# Mutating a minibinder against a PilZ domain-containing protein

The site on this PilZ domain-containing protein from Planctomycetia posed a mixed chemical problem: a binder had to cover nonpolar loop residues while accommodating nearby charges and backbone groups that would otherwise hydrogen-bond to water. All structures and binding effects here were computed, not measured.

Target sequence: MLESDYLARFRQLTRSVSWGIELPSSWKNYFQEKGPSPSYPGDGRMHPRIRLRTHGVVFFDNPLPSVPRSSRPMGVYTKDFSRQGCGFLINEQLFPEEEIRLVLPSFWTRLTVVRARRITSHCYEIGATLNQRFDPEERAFQPCAVHGPSSLPSSAASTASV

Starting minibinder, 88 residues: MIEKLTDGKYKLIKVKGLIFFISSKRNTVHLIDENGEPADWDLDKSEKLDAEDVEKIIKGKLSIDEIAELFKSKELREKLKEAIKEVE

Folding the sequences together gives this model.
């Protein structure tokens, strides 16, 4: 797949996803911030993170069996990257060890969720380990399959769609 | 209400506005939702459990009361016990 085709396909995807991320008003220039990203206490990082503030798209390829996820991708705002991990913002709580696909304008990745912090009711700061990075290819845009049975017991997470 | 979910790698315990996540991969327990609101969590900042106990929990061999007694944190243990009492 050509890089120009990949980027065009990515831009088309960003127009079809749900965003709904509400940044704190104190984060006025979020996408314009550059340079090294601060570590938060006790995160155990081995490598410095560099701010990368752009739009991305998450696919829930392998949801936890007890937590139904939409087969539709979601928009995210990336925060930072290192060789071993990344941070991003999303409008939904993620759970420990969820495996997700993150699609970016020039590459895509598979991630494992390792921390979450609620910033606002519509903004969750997610930390993830980078399992693998891929060059532009058609598989980046493969639709999710519907996972798991639809009949779950009552849940505080309120995941009722199937 | 009490709900147990298992896929051989983790267990979710949902009871009365609490959700605990128990990992067999890390032998840890986390509170991930409290009072109907997402709690902050970090896999690098975890309460450890004994590997044998986690295996029993994941395999569904223990009641919720028995699971509560395995938590080493007094805070987490008391939260789960209190939630169990409110269901009964």
């Amino acid at each position: 797949m050509l890089e120009s085709d990949y980027l065009a396909r990515f831009r088309q995807l960003t127009r079809s996803v749900s965003w709904g991320i509400e940044l704190p008003s104190s984060w006025k220039n979020y996408f314009q911030e550059k340079g090294p990203s601060p570590s938060y206490p006790g995160d155990g990082r081995m490598h410095p993170r560099i701010r990368l503030r752009t739009h991305g798209v998450v696919f829930f390829d392998n949801p936890l069996p007890s937590v139904p996820r939409s087969s539709r991708p979601m928009g995210v705002y990336t925060k930072d990257f290192s060789r071993q991990g990344c941070g991003f913002l999303i409008n939904e709580q993620l759970f420990p060890e969820e495996e997700i696909r993150l699609v970016l304008p020039s590459f895509w990745t598979r991630l494992t969720v390792v921390r979450a912090r609620r910033i606002t009711s519509h903004c969750y700061e997610i930390g993830a380990t980078l399992n693998q990075r891929f060059d532009p290819e058609e598989r980046a845009f493969q639709p999710c399959a519907v996972h798991g049975p639809s009949s779950l017991p009552s849940s505080a997470a309120s995941t009722a769609s199937v | 209400m009490i709900e147990k979910l298992t896929d051989g790698k983790y267990k979710l315990i949902k009871v009365k506005g609490l959700i605990f996540f128990i990992s067999s991969k890390r032998n840890t327990v986390h509170l991930i939702d409290e009072n109907g609101e997402p709690a902050d969590w970090d896999l690098d900042k975890s309460e450890k459990l004994d590997a044998e106990d986690v295996e029993k929990i994941i395999k569904g061999k223990l009641s919720i009361d028995e699971i509560a007694e395995l938590f080493k944190s007094k805070e987490l243990r008391e939260k789960l016990k209190e939630a169990i009492k409110e269901v009964e």

Each mutant was made from the best design so far, called the parent. Mutated residues always belong to the binder.

## 1. L5H, D42F

Leu5, in the first strand, rested against target Ser66, and loop residue Asp42 against target Arg115. With L5H and D42F, the binder ranked below the starting design in predicted binding. No reliable binding mode emerged. Removing a negative charge beside the arginine may have hurt, though neither mutation was tested alone.

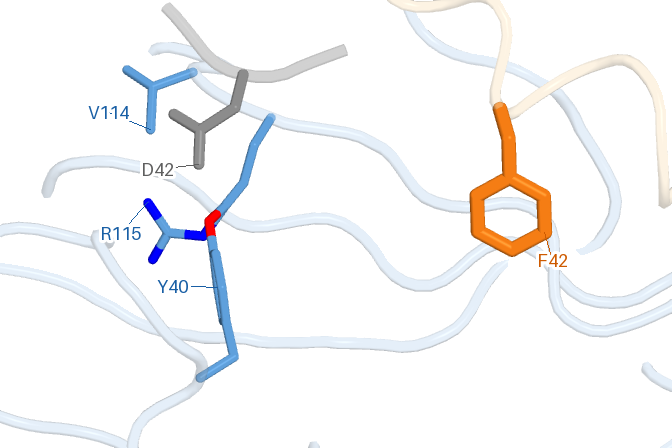
D42F overlaid on the parent's pose, with the old side chain gray, the new one orange, and target Tyr40, Val114 and Arg115 blue. Here and below, any dashes link polar atoms that lie close in one sampled model; the text counts only contacts that most of the models share.

## 2. Y10R, D33I, L43F

Tyr10, in the second strand, lay against target Leu64 and Pro65, while Asp33, in the fourth, had no steady partner. Loop residue Leu43 touched target Pro96 and Val114, pairing its backbone with the latter's. The predicted effect on binding was favorable, and this mutant became the parent.

The binder shifted, leaving Arg10 just grazing target Leu64, Pro65 and Glu97. Ile33 met target Phe95, and Phe43 kept the leucine's contacts while reaching target Glu97. Replacing a carboxylate with hydrocarbon beside an aromatic ring plausibly contributed.

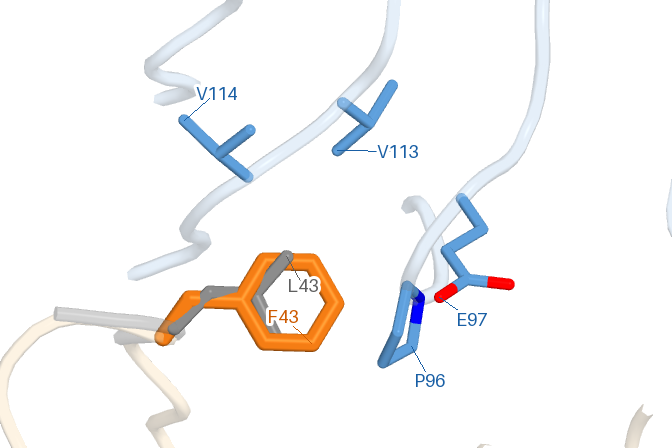
L43F with target Pro96, Glu97, Val113 and Val114.

## 3. T6R, D7W, S23R

Thr6, in the first strand, made no lasting contact. Loop residue Asp7 touched target Pro65, and Ser23, in the third strand, hydrogen-bonded to target Glu97. With these mutations built in, the target was expected to find the binder a far looser partner. The mutant could not be placed confidently. Arginine can pair with glutamate, but may have been too long to replace serine here.

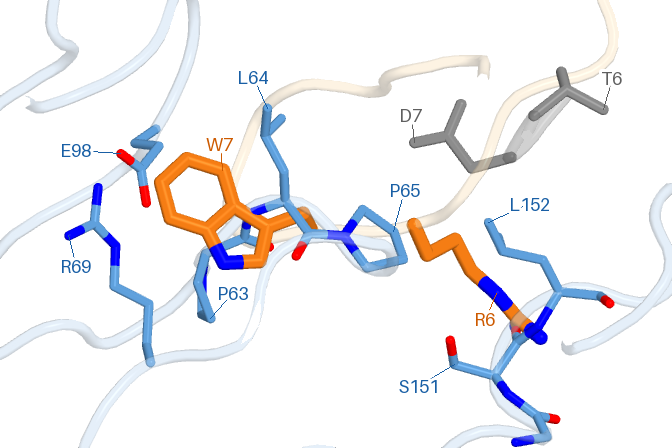
D7W and T6R on the parent's pose, near target Pro63, Leu64, Pro65 and Arg69.

## 4. D7H, R10K, R26L

Asp7 touched target Pro65, Arg10 brushed the target lightly, and loop residue Arg26 formed a salt bridge with target Glu97. In silico, these mutations sharply lowered affinity. The binding geometry was uncertain, but leucine cannot form a salt bridge, which offered one possible explanation.

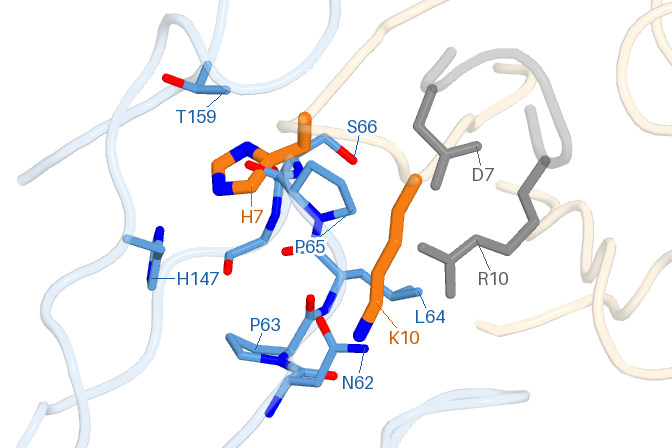
R10K and D7H on the parent's pose, near target Leu64, Pro65 and Ser66.

## 5. T6Y, W41L, F43Y

Loop residue Trp41 lay across target Phe95, Pro96 and Val113 through Ala116, hydrogen-bonding to the backbones of target Leu94 and Ala116. Phe43 covered target Pro96, Glu97 and Val114, while Thr6 had no regular partner. The three mutations severely compromised predicted affinity. No dependable pose was found. Leucine lacks both tryptophan's broad ring and its NH donor, so it probably could not serve the same surface.

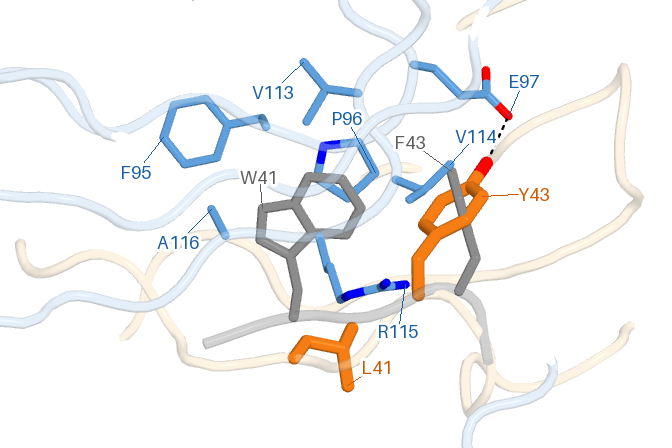
F43Y and W41L with target Phe95, Pro96, Val114 and Ala116.

## 6. F21S, R26I, W41G

Phe21, in the third strand, contacted target Leu64, Pro96 and Glu97. Arg26 paired with that glutamate, and Trp41 spanned the target's Phe95 loop and Val114 strand. With F21S, R26I and W41G, the binder likely ranked far below the parent. Its position was unresolved, plausibly because two aromatic surfaces and a salt bridge had gone at once.

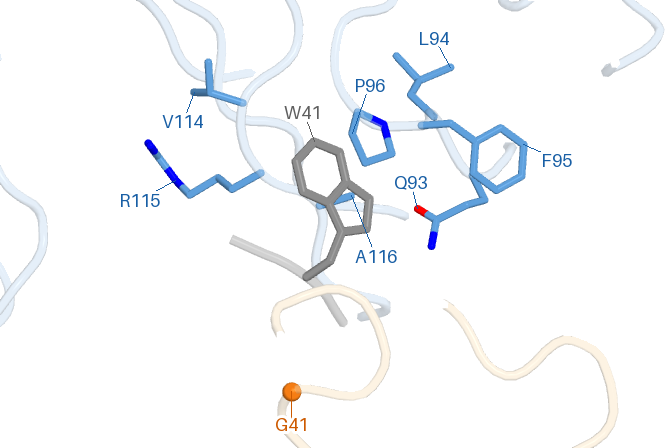
W41G on the parent's pose, near target Leu94, Phe95, Pro96 and Ala116.

## 7. I32L, P38Q, W41M

Ile32, in the fourth strand, shared target Phe95 and Pro96 with Trp41, while loop residue Pro38 sat against target Gln93 and Tyr124. The computed effect on binding was strongly detrimental. No convincing complex formed. Flexible methionine may have been a poor substitute for a flat ring, and losing proline may have loosened the binder's loop.

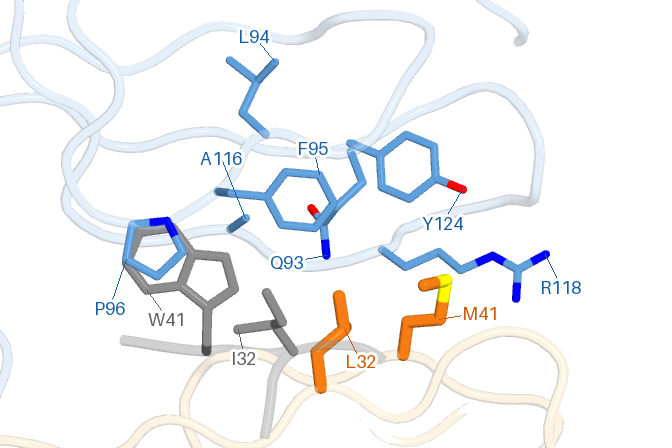
W41M and I32L on the parent's pose, near target Gln93, Phe95 and Pro96.

## 8. T6I, D42K

Thr6 had no steady contact, and Asp42 leaned on target Arg115. Once T6I and D42K were introduced, the target was predicted to find the binder a much looser partner. New contacts could not be assigned. Placing lysine beside arginine suggested charge repulsion, although T6I could also have contributed.

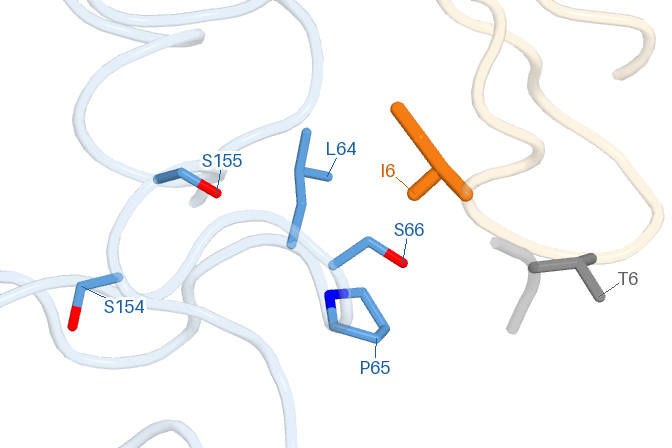
T6I with target Leu64, Pro65 and Ser66.

## 9. R10Y, I33D

These mutations restored two starting residues, replacing Arg10, which skimmed target Leu64, Pro65 and Glu97, and Ile33, which touched target Phe95. In silico, the pair lowered affinity, so mutant 2 remained the parent.

In a shifted pose, Tyr10 regained target Leu64 and Pro65 and binder His30 reached target Pro96, but Asp33 lost hold of target Phe95. Since binder Phe43 was unchanged, the comparison suggested that Arg10, Ile33 or both were useful.

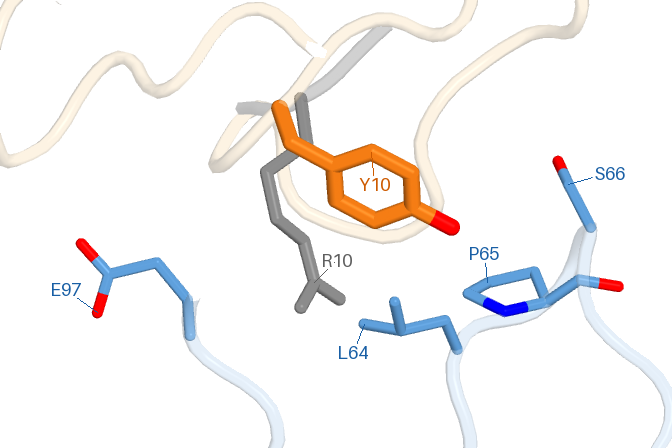
R10Y with target Leu64, Pro65, Ser66 and Glu97.

## 10. I32M, W41M, D44Y

Ile32 and Trp41 both covered target Phe95 and Pro96, whereas loop residue Asp44 had no consistent partner. The mutations greatly compromised modelled affinity. The binder found no settled orientation. As in the other mutants lacking Trp41, loss of its ring was a likely but unisolated cause.

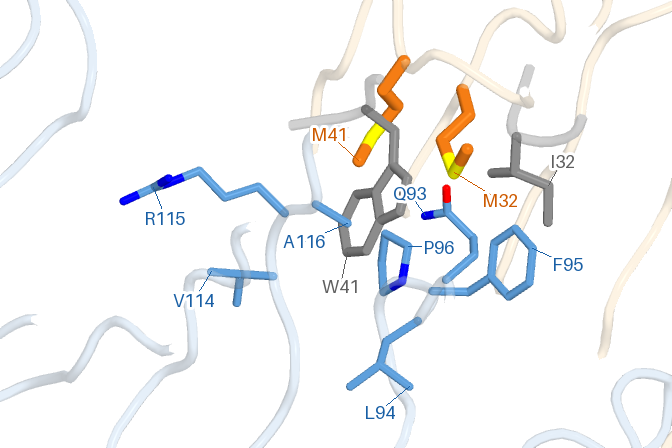
W41M and I32M with target Leu94, Phe95, Pro96 and Ala116.

## 11. R10K, S23H, I32N

Arg10 lay at the edge of the contact, Ser23 hydrogen-bonded to target Glu97, and Ile32 met target Phe95 and Pro96. With R10K, S23H and I32N, the binder ranked far below the parent in predicted binding. Its placement was unreliable. Asparagine may have been too polar for those two rings, and histidine too bulky for the serine's place.

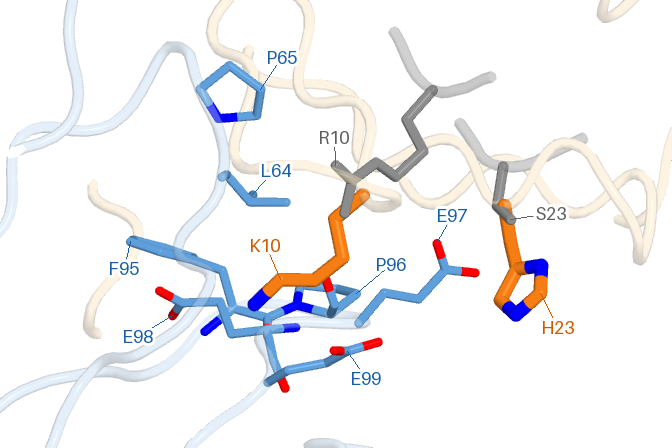
R10K and S23H on the parent's pose, near target Leu64, Pro96 and Glu97.

## 12. D7N, D42F

Asp7 bordered target Pro65, and Asp42 bordered target Arg115. The predicted effect of replacing both was heavily detrimental. No trustworthy pose was available to explain it, but the result fitted mutants 1 and 8, which also removed the acid beside that arginine.

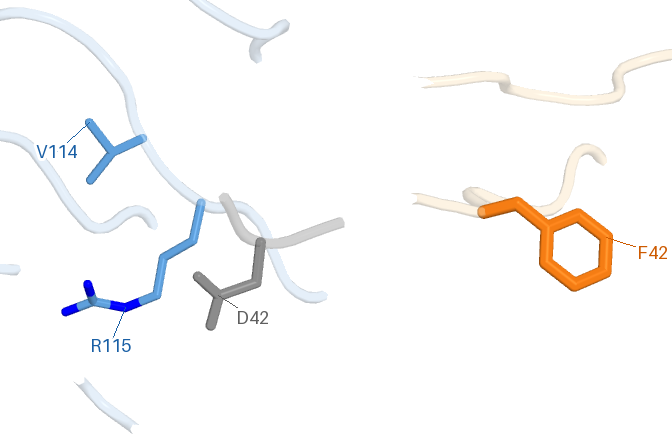
D42F on the parent's pose, near target Val114 and Arg115.

## 13. T6V, F21Q, I32L

Phe21 and Ile32 both pressed on target Pro96 and its neighbors, while Thr6 lacked a stable contact. Given these mutations, the target was expected to find the binder a far weaker partner. The interface could not be defined. Both polar replacements for Phe21, serine and now glutamine, accompanied large losses, hinting that its nonpolar ring mattered.

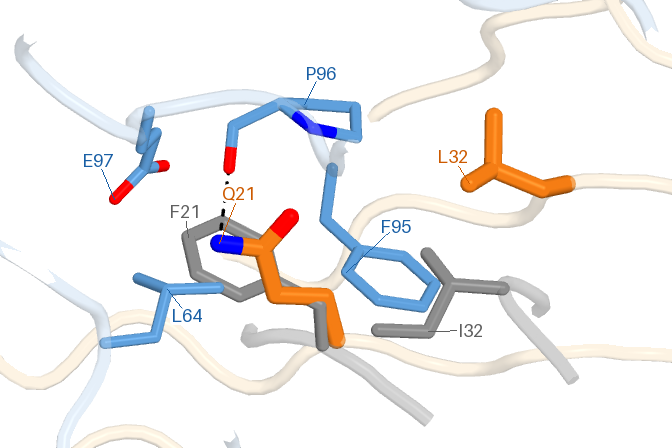
F21Q and I32L with target Leu64, Phe95, Pro96 and Glu97.

## 14. A39L, F43L

Loop residue Ala39 hydrogen-bonded through its backbone to target Gln93, and Phe43 touched target Pro96, Glu97 and Val114. In silico, A39L and F43L raised affinity, and this mutant became the parent.

Leu39 kept the backbone bond, and Leu43 gave up only target Glu97. As the pose shifted, binder Arg10 hydrogen-bonded to that glutamate's backbone, binder Lys25 settled against the same residue, and binder Trp41 packed against target Leu94. The gain may have come from this reseating, and position 43 evidently did not need a ring.

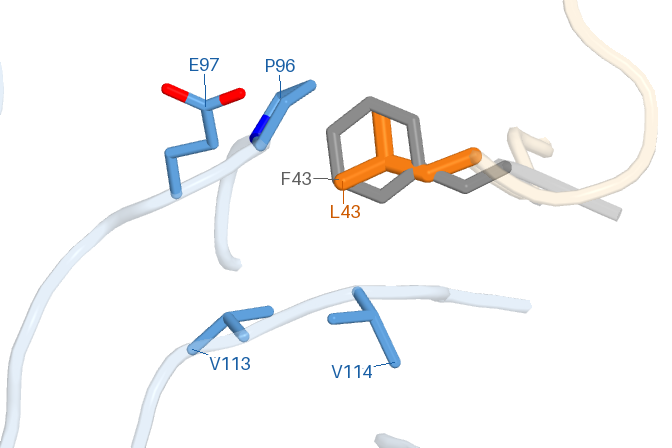
F43L with target Pro96, Glu97, Val113 and Val114.

## 15. L5S, H30L, I32V

Leu5 rested on target Pro65 and Ser66, and Ile32 on target Phe95 and Pro96. His30, in the fourth strand, had no steady partner. The mutations boosted predicted affinity and were carried forward.

Ser5 hydrogen-bonded to target Ser66, and Leu30 joined Val32 on target Pro96. Val32 left target Phe95 but made a backbone hydrogen bond to target Gln93, while binder Trp41 stopped packing against target Leu94. A closer match of polar and nonpolar partners probably helped, though no single mutation could be credited.

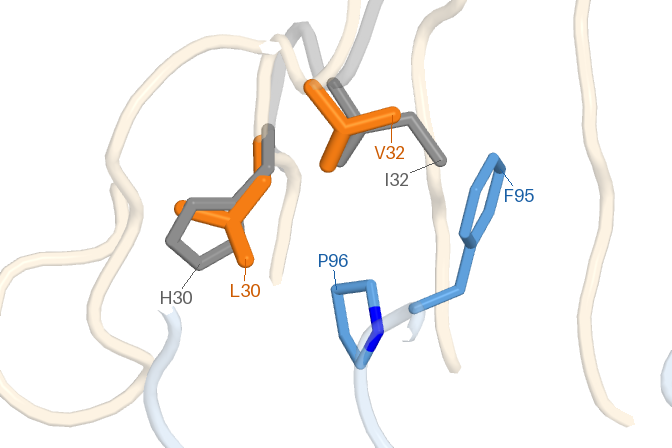
I32V and H30L with target Phe95 and Pro96.

## 16. T6S, D7N

In the new parent, Thr6 grazed target Pro65 and Asp7 rested against it. With T6S and D7N, the binder likely ranked alongside the parent, which was retained. Neither new residue held a steady contact, suggesting that these touches mattered little. That also pointed to D42F as the likelier problem in mutant 12, although the parents differed.

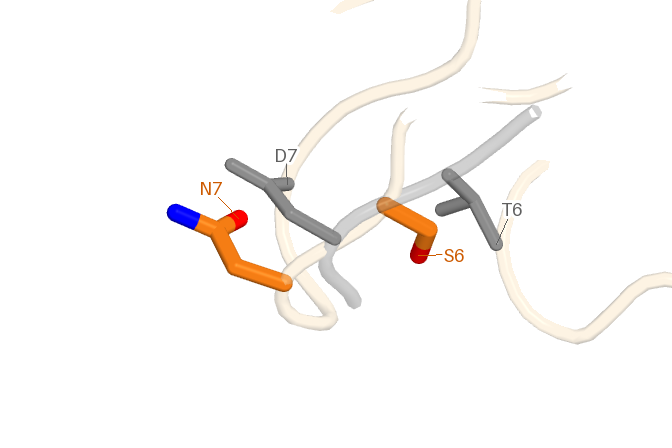
T6S and D7N, with the parent overlaid on the new pose and no target residue near enough to draw.

## The final design and what the predictions favored

Mutant 15 was the best design, with a confidently modelled interface and far better predicted binding than the start. It carried L5S, Y10R, H30L, I32V, D33I and A39L.

Final sequence: MIEKSTDGKRKLIKVKGLIFFISSKRNTVLLVIENGEPLDWDLDKSEKLDAEDVEKIIKGKLSIDEIAELFKSKELREKLKEAIKEVE

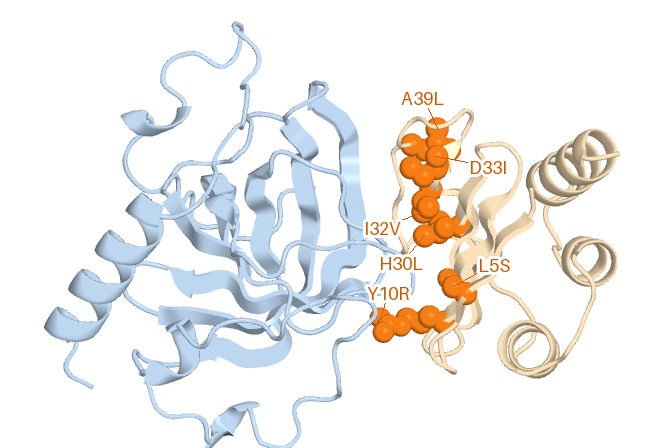
The final complex, with the target pale blue, the binder pale orange and side chains differing from the start as orange spheres.

The predictions favored a nonpolar cover over target Phe95 and Pro96. On the binder, this meant aromatic Trp41 and Phe21, supported by aliphatic Ile19, Leu30, Val32, Ile33 and Leu43. The backbones of binder Trp41 and Leu43 also paired with target Ala116 and Val114.

Around that core, they favored polar partners: binder Ser5 for target Ser66, binder Arg10 and Ser23 for target Glu97, and binder Glu37, Asp40 and Asp42 for target Arg118, Arg117 and Arg115, respectively. The binder changes to avoid, all inferred from combined mutations, were replacing Trp41, making position 21 polar, enlarging Ser23 and removing the negative charge at position 42.